Researcher: The target is a YlbF family regulator: MNLLEDNSAVMGKTRDLCETIANDSYYREVFQKVEKFLGDDEARLSYQSVHESGQALNQKQQSGLQLSDSEIAEFEGARTQLLNNPIASDFMQAQETLDALQSSVSRMVGMTLELGRVPTPEDIAQASGGGCCGGEGGGGGCGC

The starting design is an antibody Fv: VH: QITLKESGPTLVKPTQTLTLTCTVSGFSLTKYFVHWIRQPPGKALEWLGVIDGSGKTLYNAAFMSRLTITKDNSKNQVVLTMNNMDPVDTATYYCARSDFLSLRFDYWGQGTLVTVSS VL: DIQMTQSPSSLSASVGDRVTITCKASQDIYIVLAWYQQKPGKAPKLLIYDATSLQTGVPDRFSGSGYGTDFTFTISSLQPEDIATYFCQQYLLYVTTFGQGTKLEIK

Folding the sequences together gives this model.
């Protein structure tokens, strides 16, 4: 499989986009939250511990074994502590922000390839089901 | 931006195997969990099972003998397979997203009605 | 499994009324409860999570309260677009269960 060449016009603009993201003051703050989490032992180990213990308790529940009140209380306490940890909370929020960015970029590119033109705000709105009255196959709305 | 969409047959004969595909967009299957939930006409929602980011599955005990959930991260697809369908399995089937920390369903597919009849 | 018992099963109210729906869990689920709205022919929509937290984009006329086993969902001033069935969900761990639903109709 061949990739587009680095010096193509499309790949040149793609690299510009990546530099814009990397240097954007908003996304730089988002990246710093990820780095802070990865460097914070308490937040990182707490995140991992809640994940692992939750899976262990869920496997126990699926097997038909009864969970004790103390097992459930310990897990819920740990989950609550993690959600209240600002470093972990910021990290989870940062991950969702980065996923949203990637999704938005991919959607614009995907719609461009499908439509053969740059999508308008109306095209984007109709794809998400917020359209006006109209014919079948559109967003289901009509012209305004 | 985050979407899930169920696809597959809408009519299945008794004893046949149902295969439904959930196609996702806007999030990574390696980070988020995808669940299957069904709703018989006029009845409550029933949770069927989940596949986590690593590909581990957990199933509702009532269905686990007939149920398989798999995924393909590169295709953004989660597949439900349910064997030996019966008319009581007639329902709208949904896929929905959660994370590991809170298993509430923040995004749902539109659902697909599967009718099981001769 | 943790059983969720929802009441009432159906409810009729006028526009502007305060509407209250309850869920009871068969064991302590702390605050780990969500409320969903399901309009006819549509997928459920998350309204409230962790008993009291409002999902992004949900109007503030919707609210939730409770802890442990007893939970309440409230619409402070019923609007015509609120015709739906409402469900609670416990998600304390991976094996999750739903209430049977409350069908809300407008007089």
């Amino acid at each position: 499989m061949n990739l587009l060449e680095d010096n193509s016009a499309v790949m040149g603009k793609t690299r510009d986009l990546c530099e814009t993201i990397a240097n954007d003051s908003y996304y730089r703050e988002v990246f710093q939250k990820v780095e802070k989490f990865l460097g914070d032992d308490e937040a990182r180990l707490s995140y991992q511990s809640v994940h692992e213990s939750g899976q262990a308790l869920n496997q126990k529940q699926q097997s038909g074994l009864q969970l004790s009140d103390s097992e459930i209380a310990e897990f819920e306490g740990a989950r609550t502590q993690l959600l209240n940890n600002p470093i972990a909370s910021d990290f989870m929020q940062a991950q969702e922000t980065l996923d949203a960015l990637q999704s938005s970029v991919s959607r614009m590119v995907g719609m461009t390839l499908e439509l053969g033109r740059v999508p308008t705000p109306e095209d984007i709105a109709q794809a998400s089901g917020g359209g006006c009255c109209g014919g079948e196959g559109g967003g289901g709305g009509c012209g305004c | 931006q985050i979407t899930l969409k169920e696809s597959g047959p809408t009519l299945v004969k008794p004893t046949q195997t149902l295969t439904l595909t959930c196609t996702v967009s806007g999030f990574s299957l390696t980070k988020y969990f995808v669940h299957w939930i069904r709703q018989p006409p006029g009845k409550a929602l029933e949770w069927l099972g989940v596949i986590d980011g690593s590909g581990k599955t957990l199933y509702n005990a009532a269905f686990m003998s007939r149920l398989t959930i798999t995924k393909d991260n590169s295709k953004n697809q989660v597949v439900l397979t349910m064997n030996n369908m019966d008319p009581v399995d007639t329902a709208t089937y949904y896929c929905a997203r959660s994370d590991f920390l809170s298993l509430r369903f923040d995004y749902w597919g539109q659902g697909t009605l599967v009718t099981v009849s001769s | 499994d943790i059983q969720m018992t929802q009441s009432p099963s159906s409810l009729s109210a006028s526009v502007g009324d305060r509407v209250t729906i309850t869920c009871k869990a068969s064991q302590d689920i702390y605050i780990v409860l969500a409320w969903y709205q399901q309009k006819p022919g549509k997928a459920p929509k998350l309204l409230i999570y962790d008993a009291t937290s409002l999902q992004t984009g949900v109007p503030d006329r919707f609210s939730g309260s409770g802890y442990g086993t007893d939970f309440t969902f409230t619409i402070s001033s019923l609007q015509p677009e609120d015709i739906a069935t409402y469900f609670c969900q416990q998600y304390l761990l991976y094996v999750t269960t739903f209430g049977q639903g409350t069908k809300l109709e407008i007089k």

How does it sit on the target?

Modeller: All structures and binding effects here are computed, not measured. H: and L: mark the binder's heavy and light chains, target residues have no prefix, and numbering is sequential along each chain.

The site is mostly helical. In CDR-H3, H:Phe100 rests against Tyr47, Val50 and His51, and H:Leu101 against Arg79, Leu82, Leu83 and Met92. In CDR-L3, L:Leu92 meets Ile72, L:Leu93 meets Leu57 and Phe75, and L:Tyr94 meets Gln55 and Asn58. CDR-H2 lies along Gln55, Asn58 and Gln62. Salt bridges join H:Lys31 to Asp99, H:Arg97 to Glu96, and L:Asp50 to Arg79.

Researcher: What's the binding verdict on H:Gly26His?

Modeller: Indifferent: no real change is predicted. The CDR-H1 glycine only grazes Ser103, whereas histidine lies against Ala100 and Ser104, and H:Ser28 gains contact with Asp99. The added contacts bring no clear benefit, so the start remains the working design.

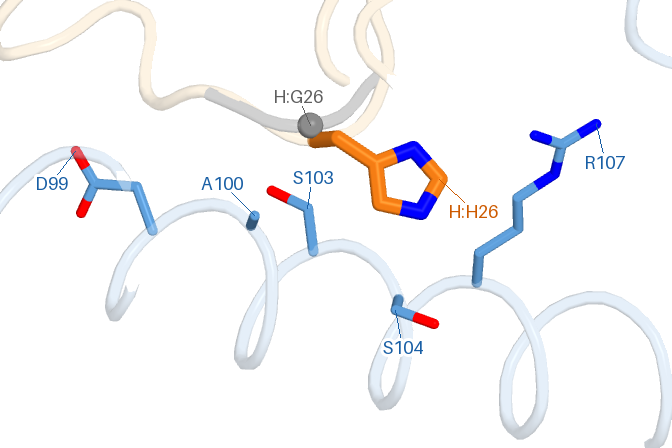
H:Gly26His near Ala100, Ser103 and Ser104, with the old binder laid onto the new pose, the old side chain gray, the new one orange and target residues blue. These views use one predicted model apiece and draw its polar contacts as dashes; the description keeps to bonds found in a majority of the models.

Researcher: Suppose we introduce H:Leu101Tyr. What happens to binding?

Modeller: Predicted binding decreases. Leucine nestles among Leu82, Leu83 and Met92 while its backbone hydrogen-bonds to Arg79. The variant has no reliable pose, but a larger ring with a polar tip plausibly fits this nonpolar patch poorly. Leucine stays.

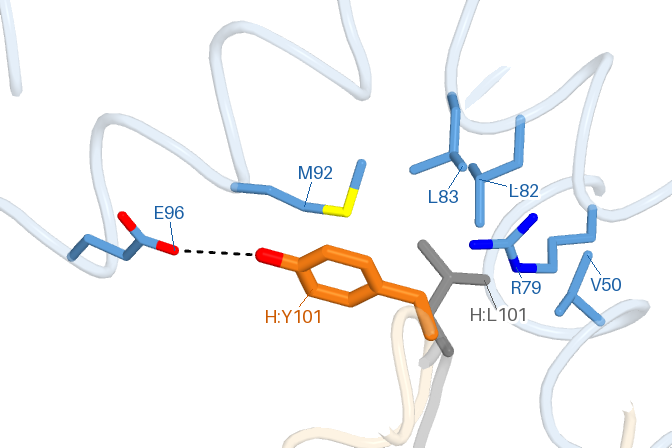
H:Leu101Tyr with target residues Arg79, Leu82, Leu83 and Met92.

Researcher: Does H:Leu101Trp/L:Leu92Ile impair binding?

Modeller: Yes, binding is predicted to suffer, and neither substitution is kept. The complex cannot be placed with confidence. Tryptophan may crowd the patch around Leu82, and isoleucine, branching nearer the backbone, may meet Ile72 differently. Their effects cannot be separated here.

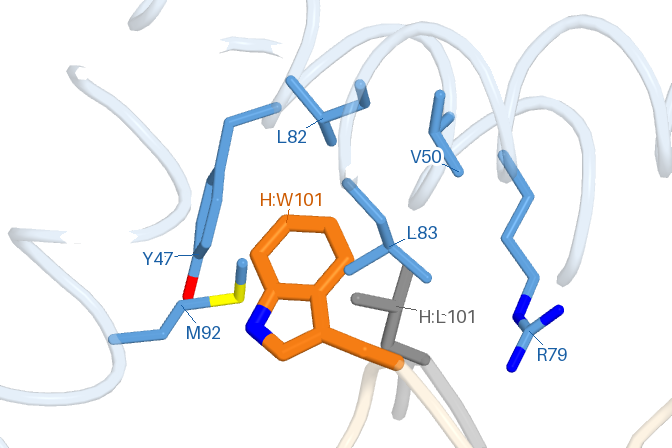
H:Leu101Trp with target residues Arg79, Leu82, Leu83 and Met92.

Researcher: Which direction does binding move with L:Leu93Tyr?

Modeller: Downward, in the prediction. Leucine makes hydrophobic contact with Leu57 and Phe75. Where tyrosine would sit is uncertain, though it may be too bulky or polar for that space. The working design is unchanged.

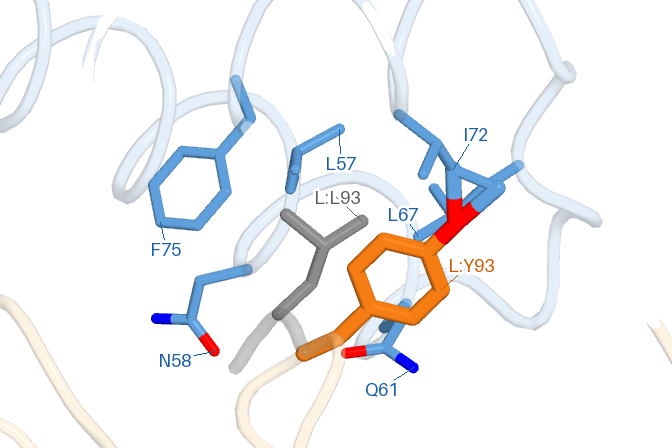
L:Leu93Tyr with target residues Leu57, Ile72 and Phe75.

Researcher: If we swap in H:Tyr32His/L:Ile31Lys, does the binder hold on any differently?

Modeller: Yes, it is predicted to hold on better, and this becomes the working design. In CDR-H1, tyrosine skims Glu96 and Asp99, while histidine skims only Glu96. In CDR-L1, isoleucine's faint contact with Glu76 gives way to lysine's with Arg79 and Thr80. H:Arg104 also no longer sits close to Arg79, which may ease repulsion between positive charges. This variant alone cannot credit either substitution.

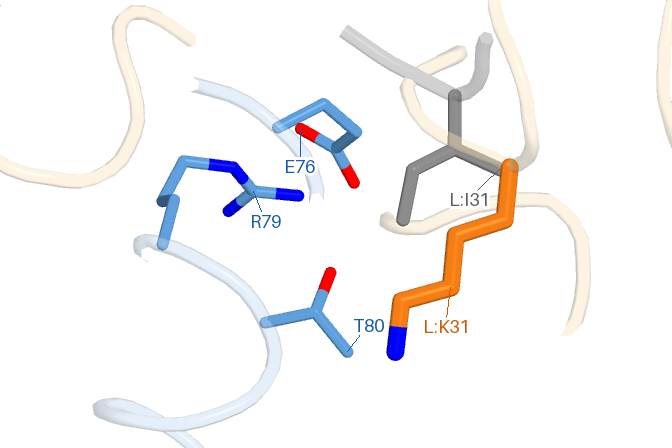
L:Ile31Lys with target residues Glu76, Arg79 and Thr80.

Researcher: What's the verdict on H:Lys31Arg?

Modeller: Favorable: stronger predicted binding. In the working design, this CDR-H1 lysine scarcely reaches Gln95 and Asp99. Arginine lies against Gln95 and forms a salt bridge with Asp99, probably helped by its reach and broad charged group. The H:Tyr59 backbone also gains a hydrogen bond to Gln62. The substitution is carried forward.

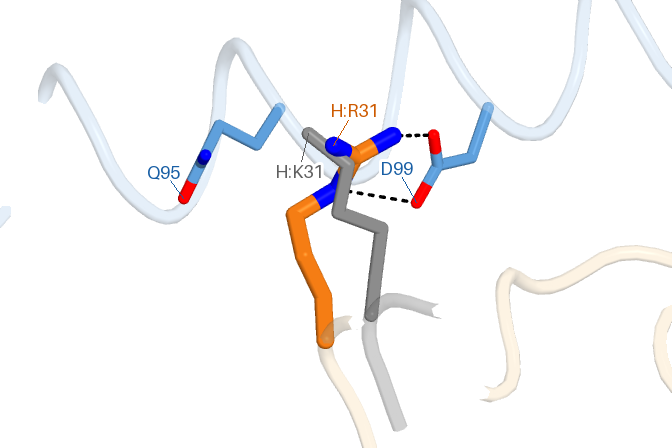
H:Lys31Arg with target residues Gln95 and Asp99.

Researcher: What happens if we introduce H:Asp52Arg/L:Tyr94Arg?

Modeller: Predicted binding decreases sharply, so both are set aside. The CDR-H2 aspartate lightly touches Gln55 and Asn58, while the tyrosine covers Gly54 and Asn58 and hydrogen-bonds to the Gly54 backbone. No dependable pose emerges for the variant. Two long, positive side chains may be hard to accommodate along one stretch of helix, but either could be responsible.

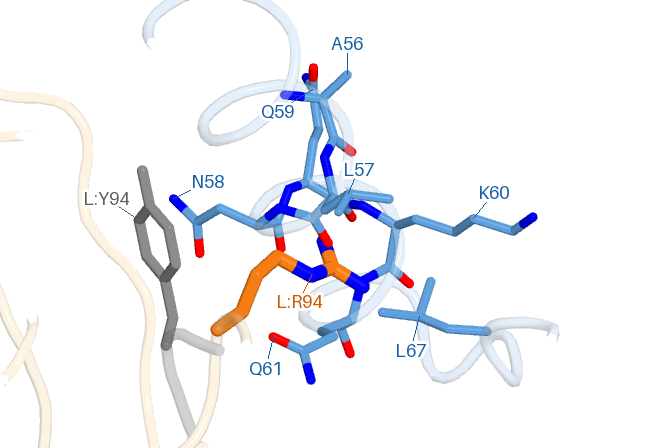
L:Tyr94Arg, with the variant laid onto the earlier design's pose, near target residues Leu57, Asn58 and Gln61.

Researcher: Does L:Lys31Ile impair binding?

Modeller: Yes, modelled binding is impaired. Restoring isoleucine trades marginal contacts with Arg79 and Thr80 for one with Glu76, and the pose shifts. This isolates a benefit from lysine, which stays. Such light contacts don't explain it, though attraction to nearby Glu76 might contribute.

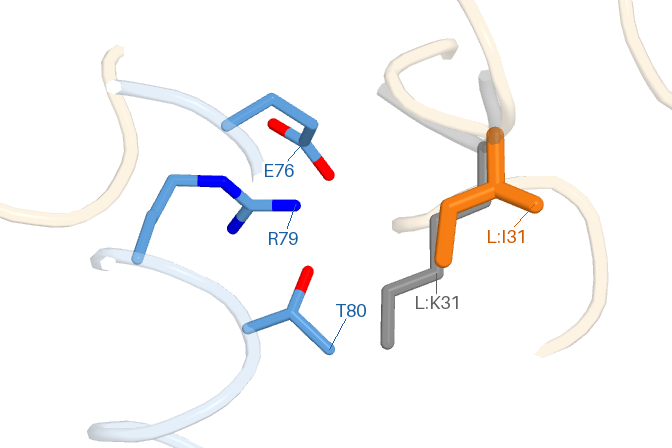
L:Lys31Ile with target residues Glu76, Arg79 and Thr80.

Researcher: Which way does binding move with L:Tyr94Leu?

Modeller: Nowhere; the prediction stays about flat. Leucine retains contact with Asn58 but gives up Gly54. As the binder shifts, H:Thr57 replaces H:Tyr59 in bonding to Gln62, L:Leu93 moves from Ile72 to Leu57, and H:Leu58 leaves Asn58. Gains and losses may cancel. The working design keeps tyrosine.

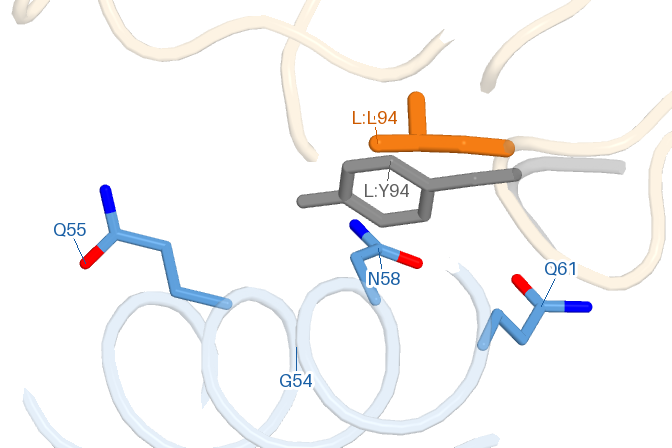
L:Tyr94Leu with target residues Gly54, Gln55 and Asn58.

Researcher: With H:Asp52Asn swapped in, does the binder hold on differently?

Modeller: Yes, it is expected to lose some hold, so aspartate stays. Both residues only brush Gln55 and Asn58, although the pose shifts. The contacts don't explain the loss; since the side chains are similar in size, charge may matter.

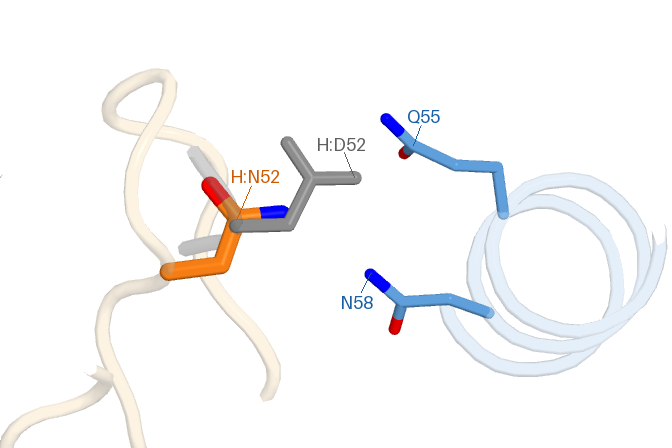
H:Asp52Asn with target residues Gln55 and Asn58.

Researcher: What's the binding verdict on H:Leu58Ala?

Modeller: Favorable: much stronger predicted binding. The CDR-H2 leucine lies across Asn58, Gln61 and Gln62, whereas alanine meets only Gln62. The binder resettles, and the H:Thr57 backbone hydrogen-bonds to Asn58. L:Leu93 trades Ile72 for Leu57, L:Tyr94 trades Gly54 for Gln55, and H:Ser102 loses its bond to Arg79. Removing nonpolar bulk from this polar surface may let the neighboring loops seat better. Alanine joins the working design.

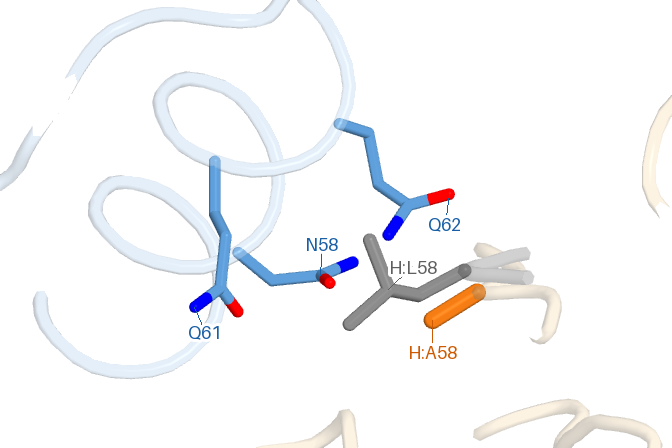
H:Leu58Ala with target residues Asn58, Gln61 and Gln62.

Researcher: Suppose we introduce H:Phe100Glu. What happens?

Modeller: Computed binding decreases. Phenylalanine spans Tyr47, Val50, His51, Leu82 and Met92. Glutamate hydrogen-bonds to Tyr47 and His51 but keeps close packing only with His51. Elsewhere, H:Ser25 bonds to Arg107 and H:Leu101 reaches His51, while H:Thr57 loses its bond to Asn58 and L:Tyr94 leaves Gln55. The new bonds apparently cannot repay the lost hydrophobic contact, so phenylalanine stays.

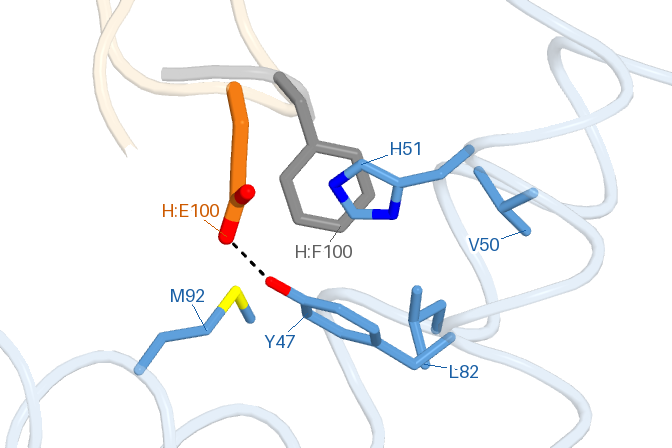
H:Phe100Glu with target residues Tyr47, Val50, His51, Leu82 and Met92.

Researcher: Does L:Tyr94Phe impair binding?

Modeller: Yes, predicted binding is impaired, and tyrosine is retained. Phenylalanine stays against Asn58 and adds a backbone hydrogen bond there, but loses Gln55. H:Ser25, H:Ser54 and H:Thr57 lose hydrogen bonds, although H:Ser102 regains one. The hydroxyl may help position the ring, yet leucine does about as well as tyrosine in the earlier working design, so it is not a general requirement.

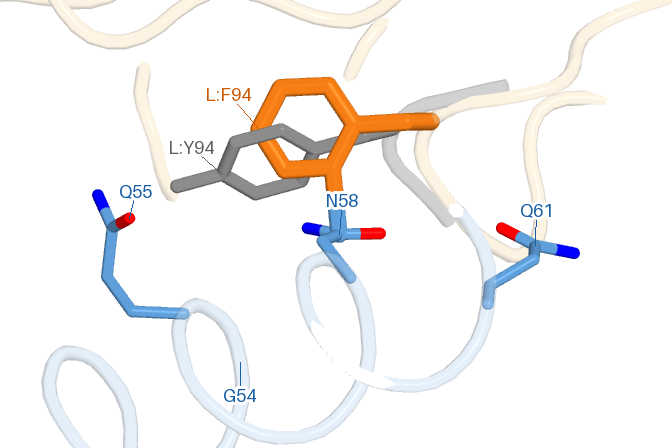
L:Tyr94Phe with target residues Gly54, Gln55 and Asn58.

Researcher: Which direction does binding move with L:Leu92Thr?

Modeller: Downward, as modelled. Leucine rests against Ile72, whereas the shorter, more polar threonine merely grazes Phe75. L:Val32 picks up contact with Glu76, which seems too little to replace that hydrophobic pairing. Leucine remains.

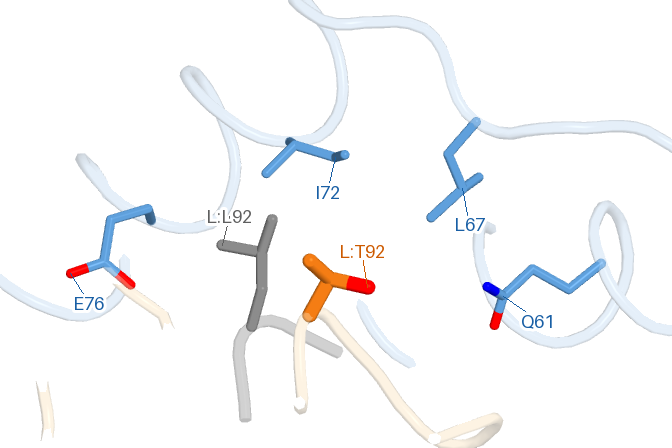
L:Leu92Thr with target residues Leu67, Ile72 and Glu76.

Researcher: If we swap in L:Leu93Arg, does the hold change?

Modeller: Yes, the predicted hold weakens greatly, and the variant is dropped. Its pose is too uncertain to describe. Leucine sits against Leu57 and Phe75, where a long, charged side chain would probably be costly to bury. As with tyrosine here, a larger, more polar replacement fares worse.

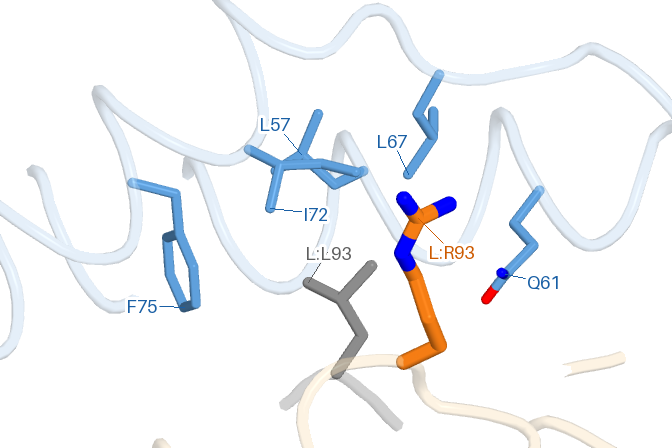
L:Leu93Arg, with the variant laid onto the earlier design's pose, near target residues Leu57, Ile72 and Phe75.

Researcher: What's the verdict on H:Ser54Phe?

Modeller: Unfavorable: weaker predicted binding. This CDR-H2 serine hydrogen-bonds to Gln55, while phenylalanine leans on His51 instead. L:Tyr94 also loses Gln55, though H:Ser102 regains its bond to Arg79. A small polar group seems better suited beside the glutamine, so serine stays.

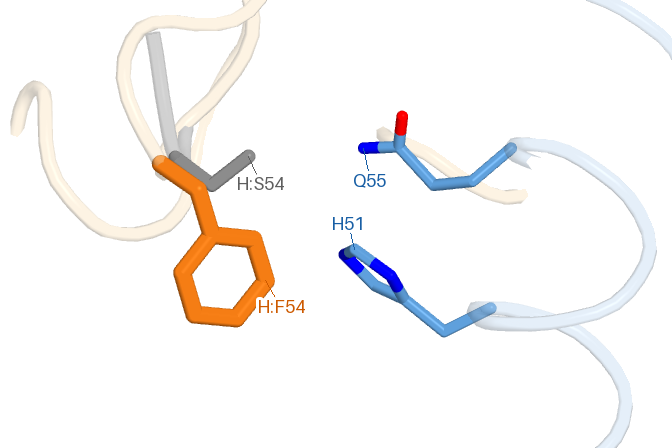
H:Ser54Phe with target residues His51 and Gln55.

Researcher: Which design comes out best overall?

Modeller: The one carrying H:Lys31Arg/H:Tyr32His/H:Leu58Ala/L:Ile31Lys. It is predicted to bind far better than the start, with a confidently modelled interface. Its sequence is: VH: QITLKESGPTLVKPTQTLTLTCTVSGFSLTRHFVHWIRQPPGKALEWLGVIDGSGKTAYNAAFMSRLTITKDNSKNQVVLTMNNMDPVDTATYYCARSDFLSLRFDYWGQGTLVTVSS VL: DIQMTQSPSSLSASVGDRVTITCKASQDIYKVLAWYQQKPGKAPKLLIYDATSLQTGVPDRFSGSGYGTDFTFTISSLQPEDIATYFCQQYLLYVTTFGQGTKLEIK

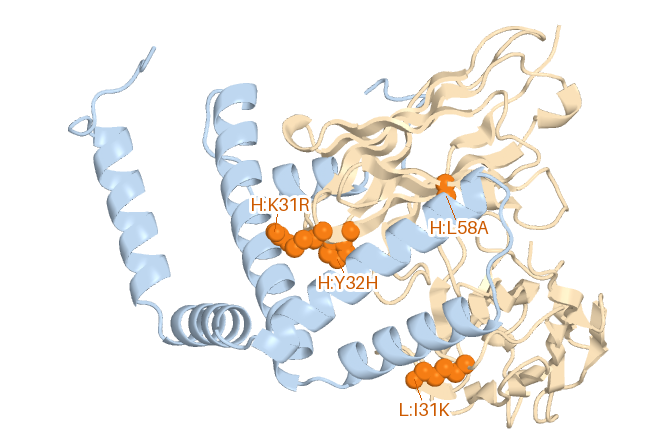
The whole final complex, with the target pale blue, the binder pale orange and side chains that differ from the start as orange spheres.

Researcher: What does this target want from a binder?

Modeller: The predictions favor nonpolar side chains of suitable size on two patches. Aromatic H:Phe100 and aliphatic H:Leu101 cover the surface around Val50, Leu82 and Met92, while L:Leu92 and L:Leu93 cover Ile72, Leu57 and Phe75.

Around these, they favor complementary charge and hydrogen bonding: H:Arg31 pairs with Asp99, H:Arg97 and H:His32 engage Glu96, and H:Asp52 and H:Ser54 bond to Gln55. They also prefer L:Lys31 to isoleucine, a small residue such as H:Ala58 facing Gln62, and L:Tyr94 to phenylalanine beside Gln55 and Asn58.

They argue against large aromatics replacing H:Leu101, L:Leu93 or H:Ser54, against charged or polar replacements on the nonpolar patches, and against neutralizing H:Asp52. Extra contacts alone do not ensure better predicted binding, and trimming a side chain can improve it considerably.